Designing a nanobody against signal recognition particle 19 kDa protein

The target is signal recognition particle 19 kDa protein from Thermoprotei, possibly one domain of it: MNFFPKRILWLSYFDPNIPRRLGRRIPKKSLIRRPRPEEILEACKSLGIKCEINKEKRYPRLWYQESFMITAYYDGKKTELIKSLLKILQNIIRK

The starting nanobody, numbered sequentially along its chain, is: EVQLVESGGGVVQPGGSLRLSCVASRISVRLLVIAWYRQTPGNQRDWLATIFLIGLTNYADSVKGRFTVSRDNAKNTVYLQMNSLRPEDTALYYCRDLNRGYWGQGTLVTVSS

All structures here are predicted, and the binding outcomes are computed from them rather than measured.

What do L53W and I54T do in the binder's CDR2 loop, where Leu53 lies against target Leu47 and Gly48, and Ile54 against target Ser46 and Ile88? They are predicted to diminish binding sharply, leaving no reliable pose. Tryptophan may be too bulky here, or threonine too polar.

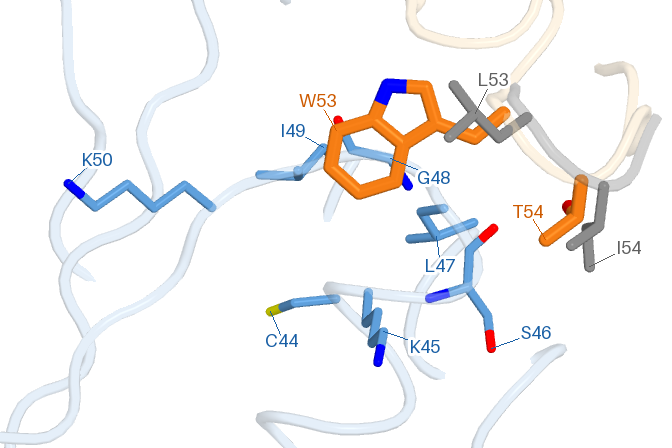
L53W and I54T overlaid on the earlier pose near target Ser46, Leu47 and Gly48, with old side chains gray, new ones orange and target residues blue. These views use one predicted model apiece and draw its polar contacts as dashes; the description keeps to bonds found in a majority of the models.

How does the starting design take F52L and G101N, given that Phe52 nestles among target Leu47, Ile49, Tyr74 and Ser84, while Gly101 in CDR3 grazes target Asp75? The modelled interface deteriorates badly, and its placement becomes uncertain. Leucine may not fill the space the ring occupied.

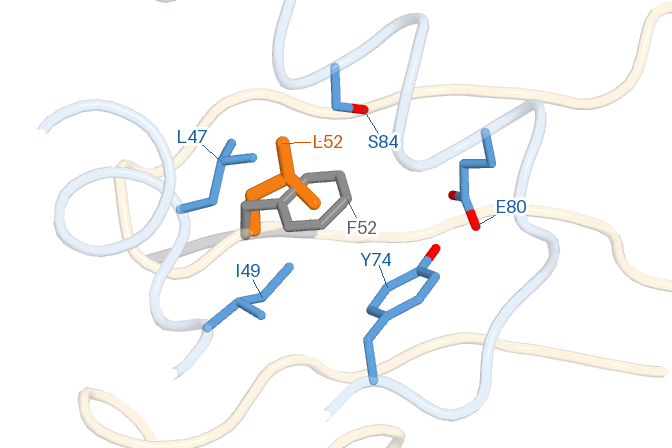
F52L overlaid on the earlier pose near target Leu47, Ile49 and Tyr74.

What about F52H with R96N, changing that same ring and a CDR3 arginine that forms a salt bridge with target Asp75? The pair is predicted to be very damaging, with no trustworthy pose. Histidine is more polar than phenylalanine and asparagine is uncharged, so both packing and charge pairing could suffer.

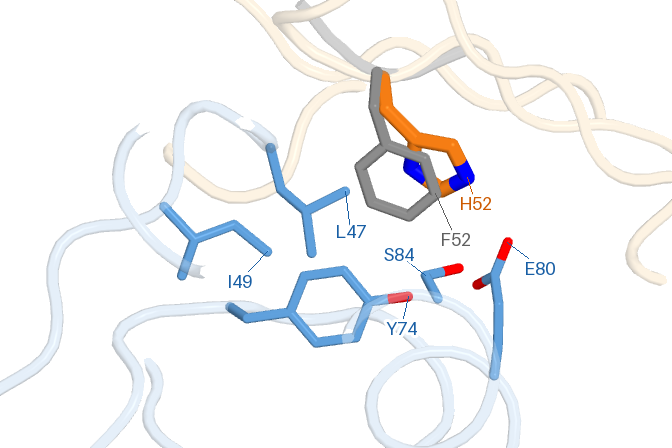
F52H overlaid on the earlier pose near target Leu47, Ile49 and Tyr74.

Do S28T and L32P matter, when neither CDR1 residue steadily touches the target? The modelled interaction gets stronger, and this becomes the working design. Pro32 only brushes target Gly48, but other contacts shift: binder Ile54 gains a backbone hydrogen bond to target Ser46, and binder Asn58 bonds to target Glu80 while releasing Ser84. Proline may stiffen the loop favorably, though its effect cannot be separated from threonine's.

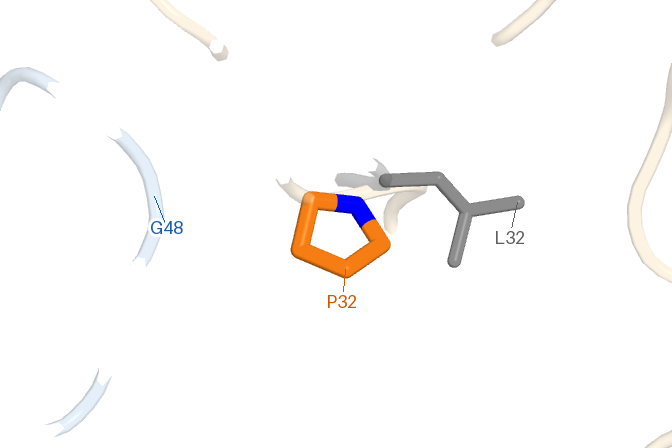
L32P beside target Gly48.

What follows from N99D and R100K in CDR3, where Asn99 now hydrogen-bonds to the backbone of target Tyr73 and Arg100 skims target Phe4? The modelled interaction gets much weaker. Lys100 rests on that phenylalanine, but Asp99 makes only faint contacts, and binder Thr50 loses its hold on target Glu80. A negative charge may be unwelcome at position 99.

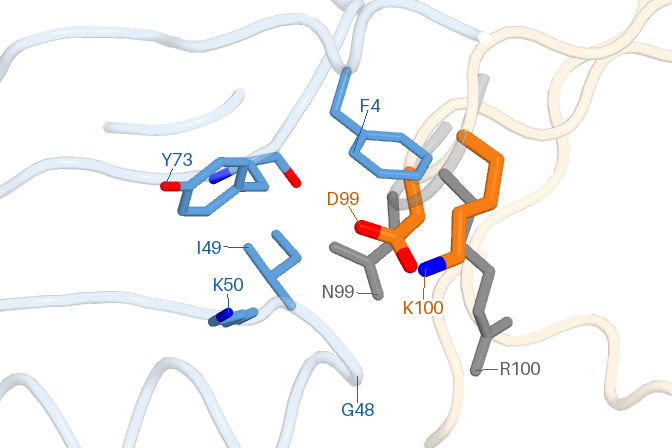
N99D and R100K near target Phe4 and Tyr73.

How do L98D and Y102F fare? Binder Leu98 lies against target Tyr74 and Asp75, bonding to the latter backbone to backbone, while binder Tyr102 has no lasting contact. Predicted binding falls steeply, and no dependable pose emerges. Aspartate at 98 would plausibly be repelled by the target's aspartate.

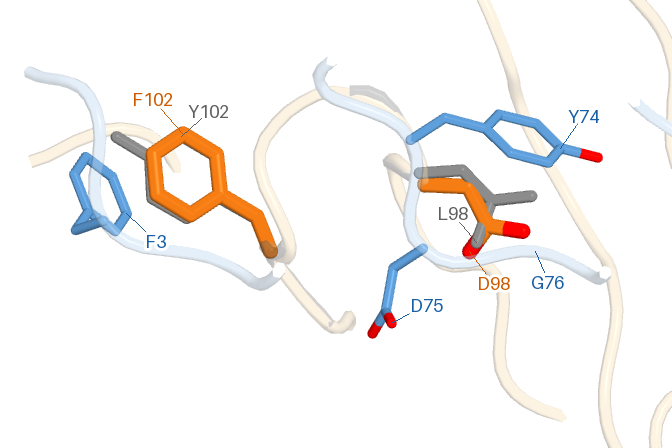
L98D and Y102F overlaid on the earlier pose near target Tyr74 and Asp75.

What happens with F52Y and L53R, at the ring beside target Tyr74 and the leucine whose backbone bonds to target Leu47? The modelled interface deteriorates greatly. Tyr52 adds hydrogen bonds to target Tyr74, Glu80 and Ser84, but Arg53 loses the backbone bond, and binder Thr50 stops bonding to Glu80. The new bonds may not repay the cost of burying a hydroxyl and disturbing existing partners.

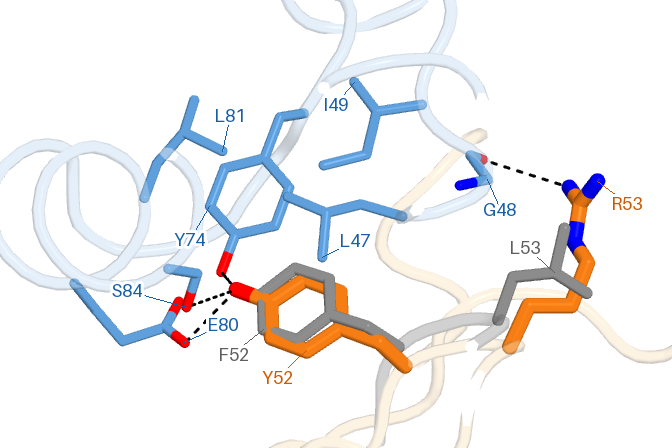
F52Y and L53R near target Leu47, Tyr74, Glu80 and Ser84.

Where do L56V and N99I lead, with Leu56 in CDR2 resting on target Ser84 and Lys87, and Asn99 bonded to target Tyr73? They are predicted to diminish binding. Val56 touches target Leu47 and Ser84 but no longer Lys87, while Ile99 trades the hydrogen bond for contact with target Ile49. Valine may be too short to cover this stretch of helix.

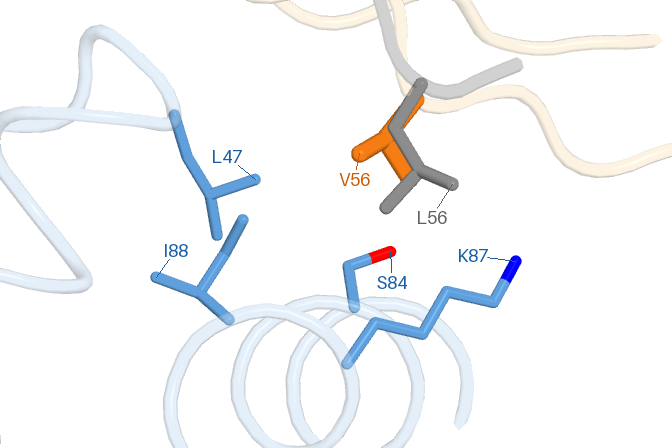
L56V near target Leu47, Ser84 and Lys87.

What is the effect of L53E and G101L, when Leu53 covers target Leu47 and Gly48, and Gly101 lightly touches target Phe4? The combination is predicted to be highly damaging, and the binder finds no convincing position. Glutamate probably suits this uncharged patch poorly, though losing glycine's flexibility could also matter.

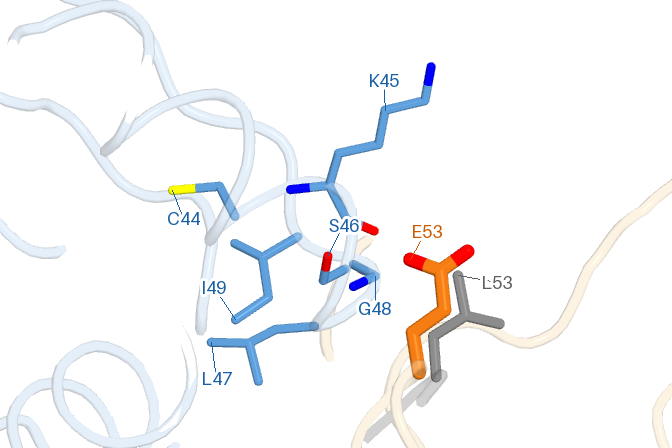
L53E overlaid on the earlier pose near target Leu47 and Gly48.

And L56T with R100W, exchanging the leucine on target Ser84 and Lys87 and the arginine at the edge of target Phe4? The modelled interaction gets far weaker. Thr56 hardly reaches its partners, and Trp100 merely grazes target Asn2, Phe3 and Phe4. As with valine, a shorter side chain at 56 may leave a gap.

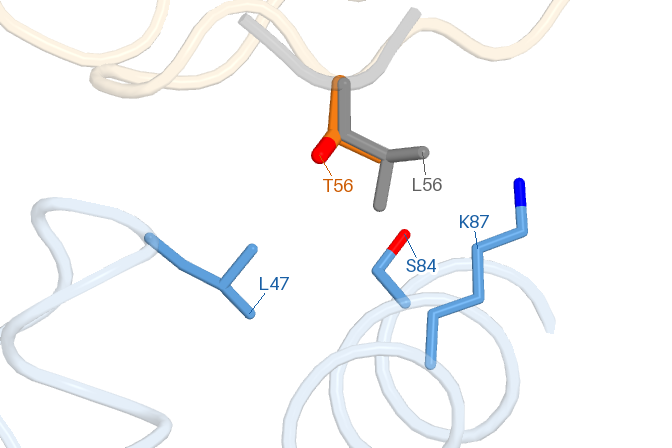
L56T near target Ser84 and Lys87.

How does the working design respond to L53Q and N99L, at residues bonded to the backbones of target Leu47 and Tyr73, respectively? The modelled interface deteriorates. Both new residues make only glancing contact, their hydrogen bonds disappear, and binder Ile54 loses its backbone bond to target Ser46. This suggests that CDR2 sits less snugly.

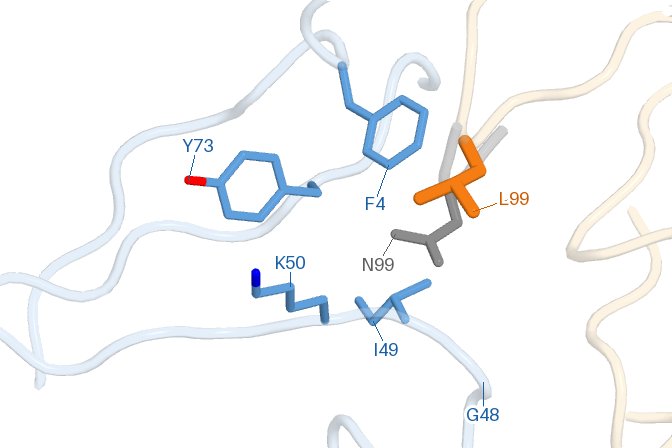
N99L near target Phe4 and Tyr73.

What comes of I54V and L98V, trimming the isoleucine on target Ser46 and Ile88 and the leucine on target Tyr74 and Asp75? They are predicted to diminish binding greatly. Val54 retains only contact with Ser46, Val98 still touches both partners, and both lose their backbone hydrogen bonds. Even conservative replacements can apparently shift a main chain out of reach.

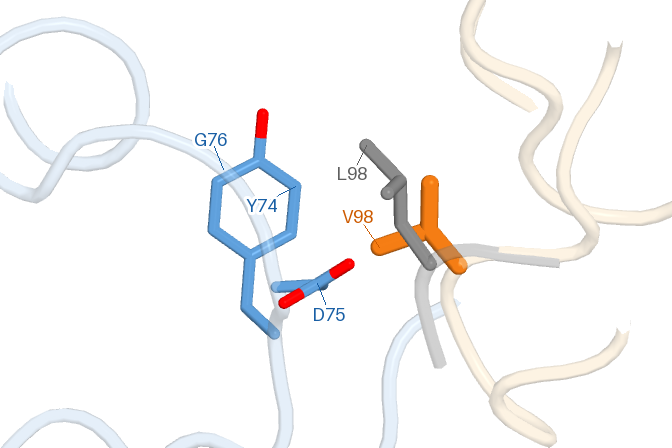
L98V near target Tyr74 and Asp75.

What if L98R accompanies N99I, replacing the leucine against target Tyr74 and Asp75 and the asparagine bonded to target Tyr73? The pair is predicted to boost binding and is carried forward. Arg98 keeps the backbone bond, adds hydrogen bonds to target Tyr74 and the Asp75 backbone, and forms a salt bridge with target Glu80. Ile99 settles on target Ile49. A long, positive side chain seems to suit this acidic region, although neither replacement is tested alone.

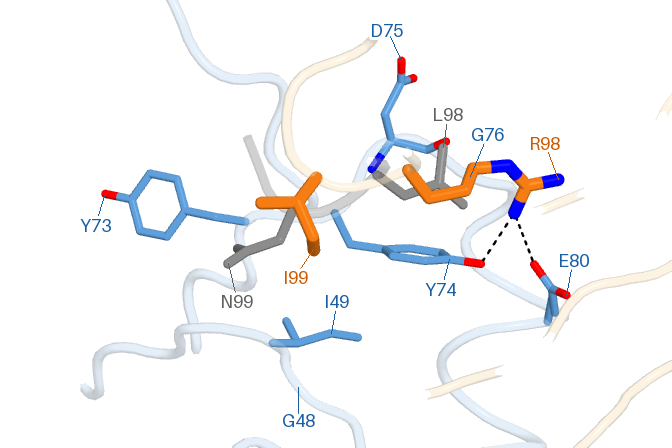
L98R and N99I near target Ile49, Tyr74, Asp75 and Glu80.

What do F52W and I54Q bring, with Phe52 still among target Leu47, Ile49, Tyr74 and Ser84, and Ile54 on target Ser46? The modelled interaction gets much weaker. Trp52 additionally reaches target Glu80 and Leu81 and bonds to Ser84, and Gln54 touches target Ile88, while binder Asn58 loses its bond to Glu80. Crowding by the larger ring is possible, but these mostly added contacts do not explain so large a drop.

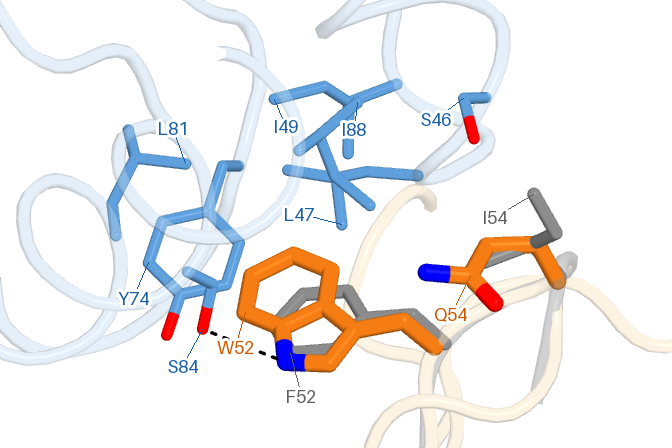
F52W and I54Q near target Ser46, Tyr74, Leu81 and Ser84.

How do T57K and R98T play out, when Thr57 in CDR2 just brushes target Lys87 and Arg98 engages target Tyr74, Asp75, Gly76 and Glu80? The modelled interface deteriorates severely, with no credible pose. Threonine cannot supply arginine's salt bridge, and Lys57 might be repelled by the target's lysine.

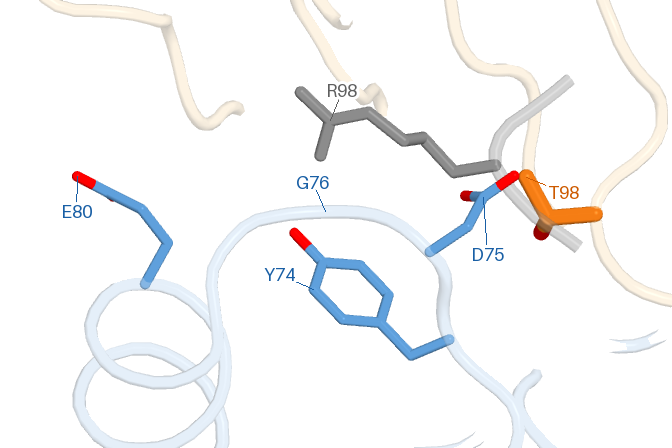
R98T near target Tyr74, Asp75 and Glu80.

What about I34V and R96K, where Ile34 in CDR1 has no steady target contact and Arg96 pairs with target Asp75? They are predicted to be advantageous, and both join the working design. Lys96 preserves the salt bridge and Val34 stays clear of the target, so the contacts leave the gain unexplained.

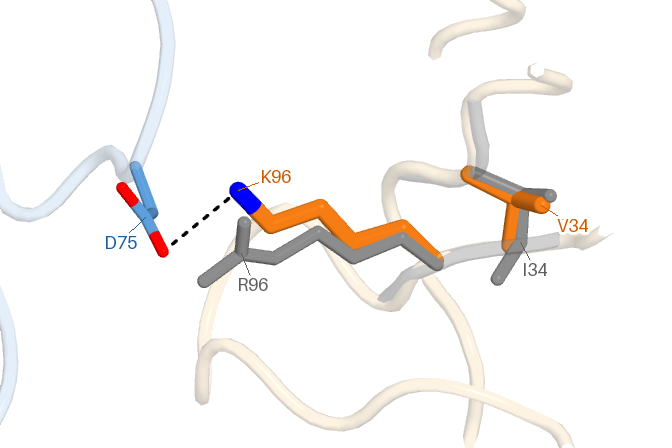
R96K and I34V, shown with target Asp75.

The best design overall carries S28T, L32P, I34V, R96K, L98R and N99I, and its confidently modelled interface is predicted to bind far better than the start: EVQLVESGGGVVQPGGSLRLSCVASRITVRLPVVAWYRQTPGNQRDWLATIFLIGLTNYADSVKGRFTVSRDNAKNTVYLQMNSLRPEDTALYYCKDRIRGYWGQGTLVTVSS

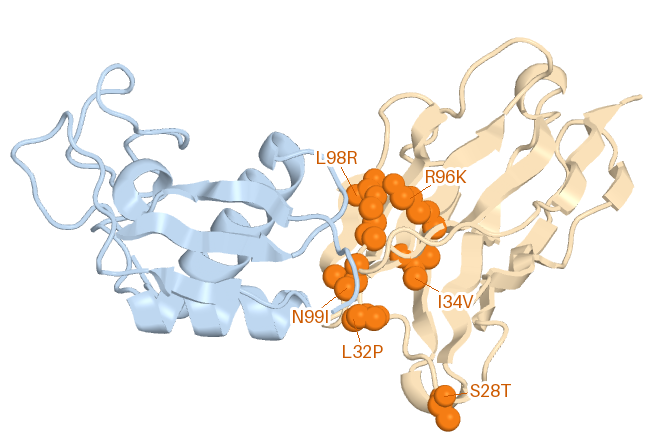
The whole final complex, with the target pale blue, the binder pale orange and side chains that differ from the start as orange spheres.

For this target, the predictions favor a largely hydrophobic CDR2: Phe52 among target Leu47, Ile49 and Tyr74, Leu53 and Ile54 backbone-bonded to target Leu47 and Ser46, and Leu56 spanning target Ser84 and Lys87. Around it they favor polar partners for the target's acids, with binder Thr50, Asn58 and Arg98 meeting Glu80 and a positive residue at 96 meeting Asp75. Binder Pro32 on target Gly48 and binder Ile99 on target Ile49 add nonpolar contact.

They disfavor swapping the ring at binder position 52, putting bulky or polar residues at 53, shortening 56, removing the charge at 96, and placing short or acidic side chains at 98. Because every round pairs replacements, these preferences are inferences, and the modelled results suggest that preserving backbone pairing and charge matching matters more than simply adding contacts.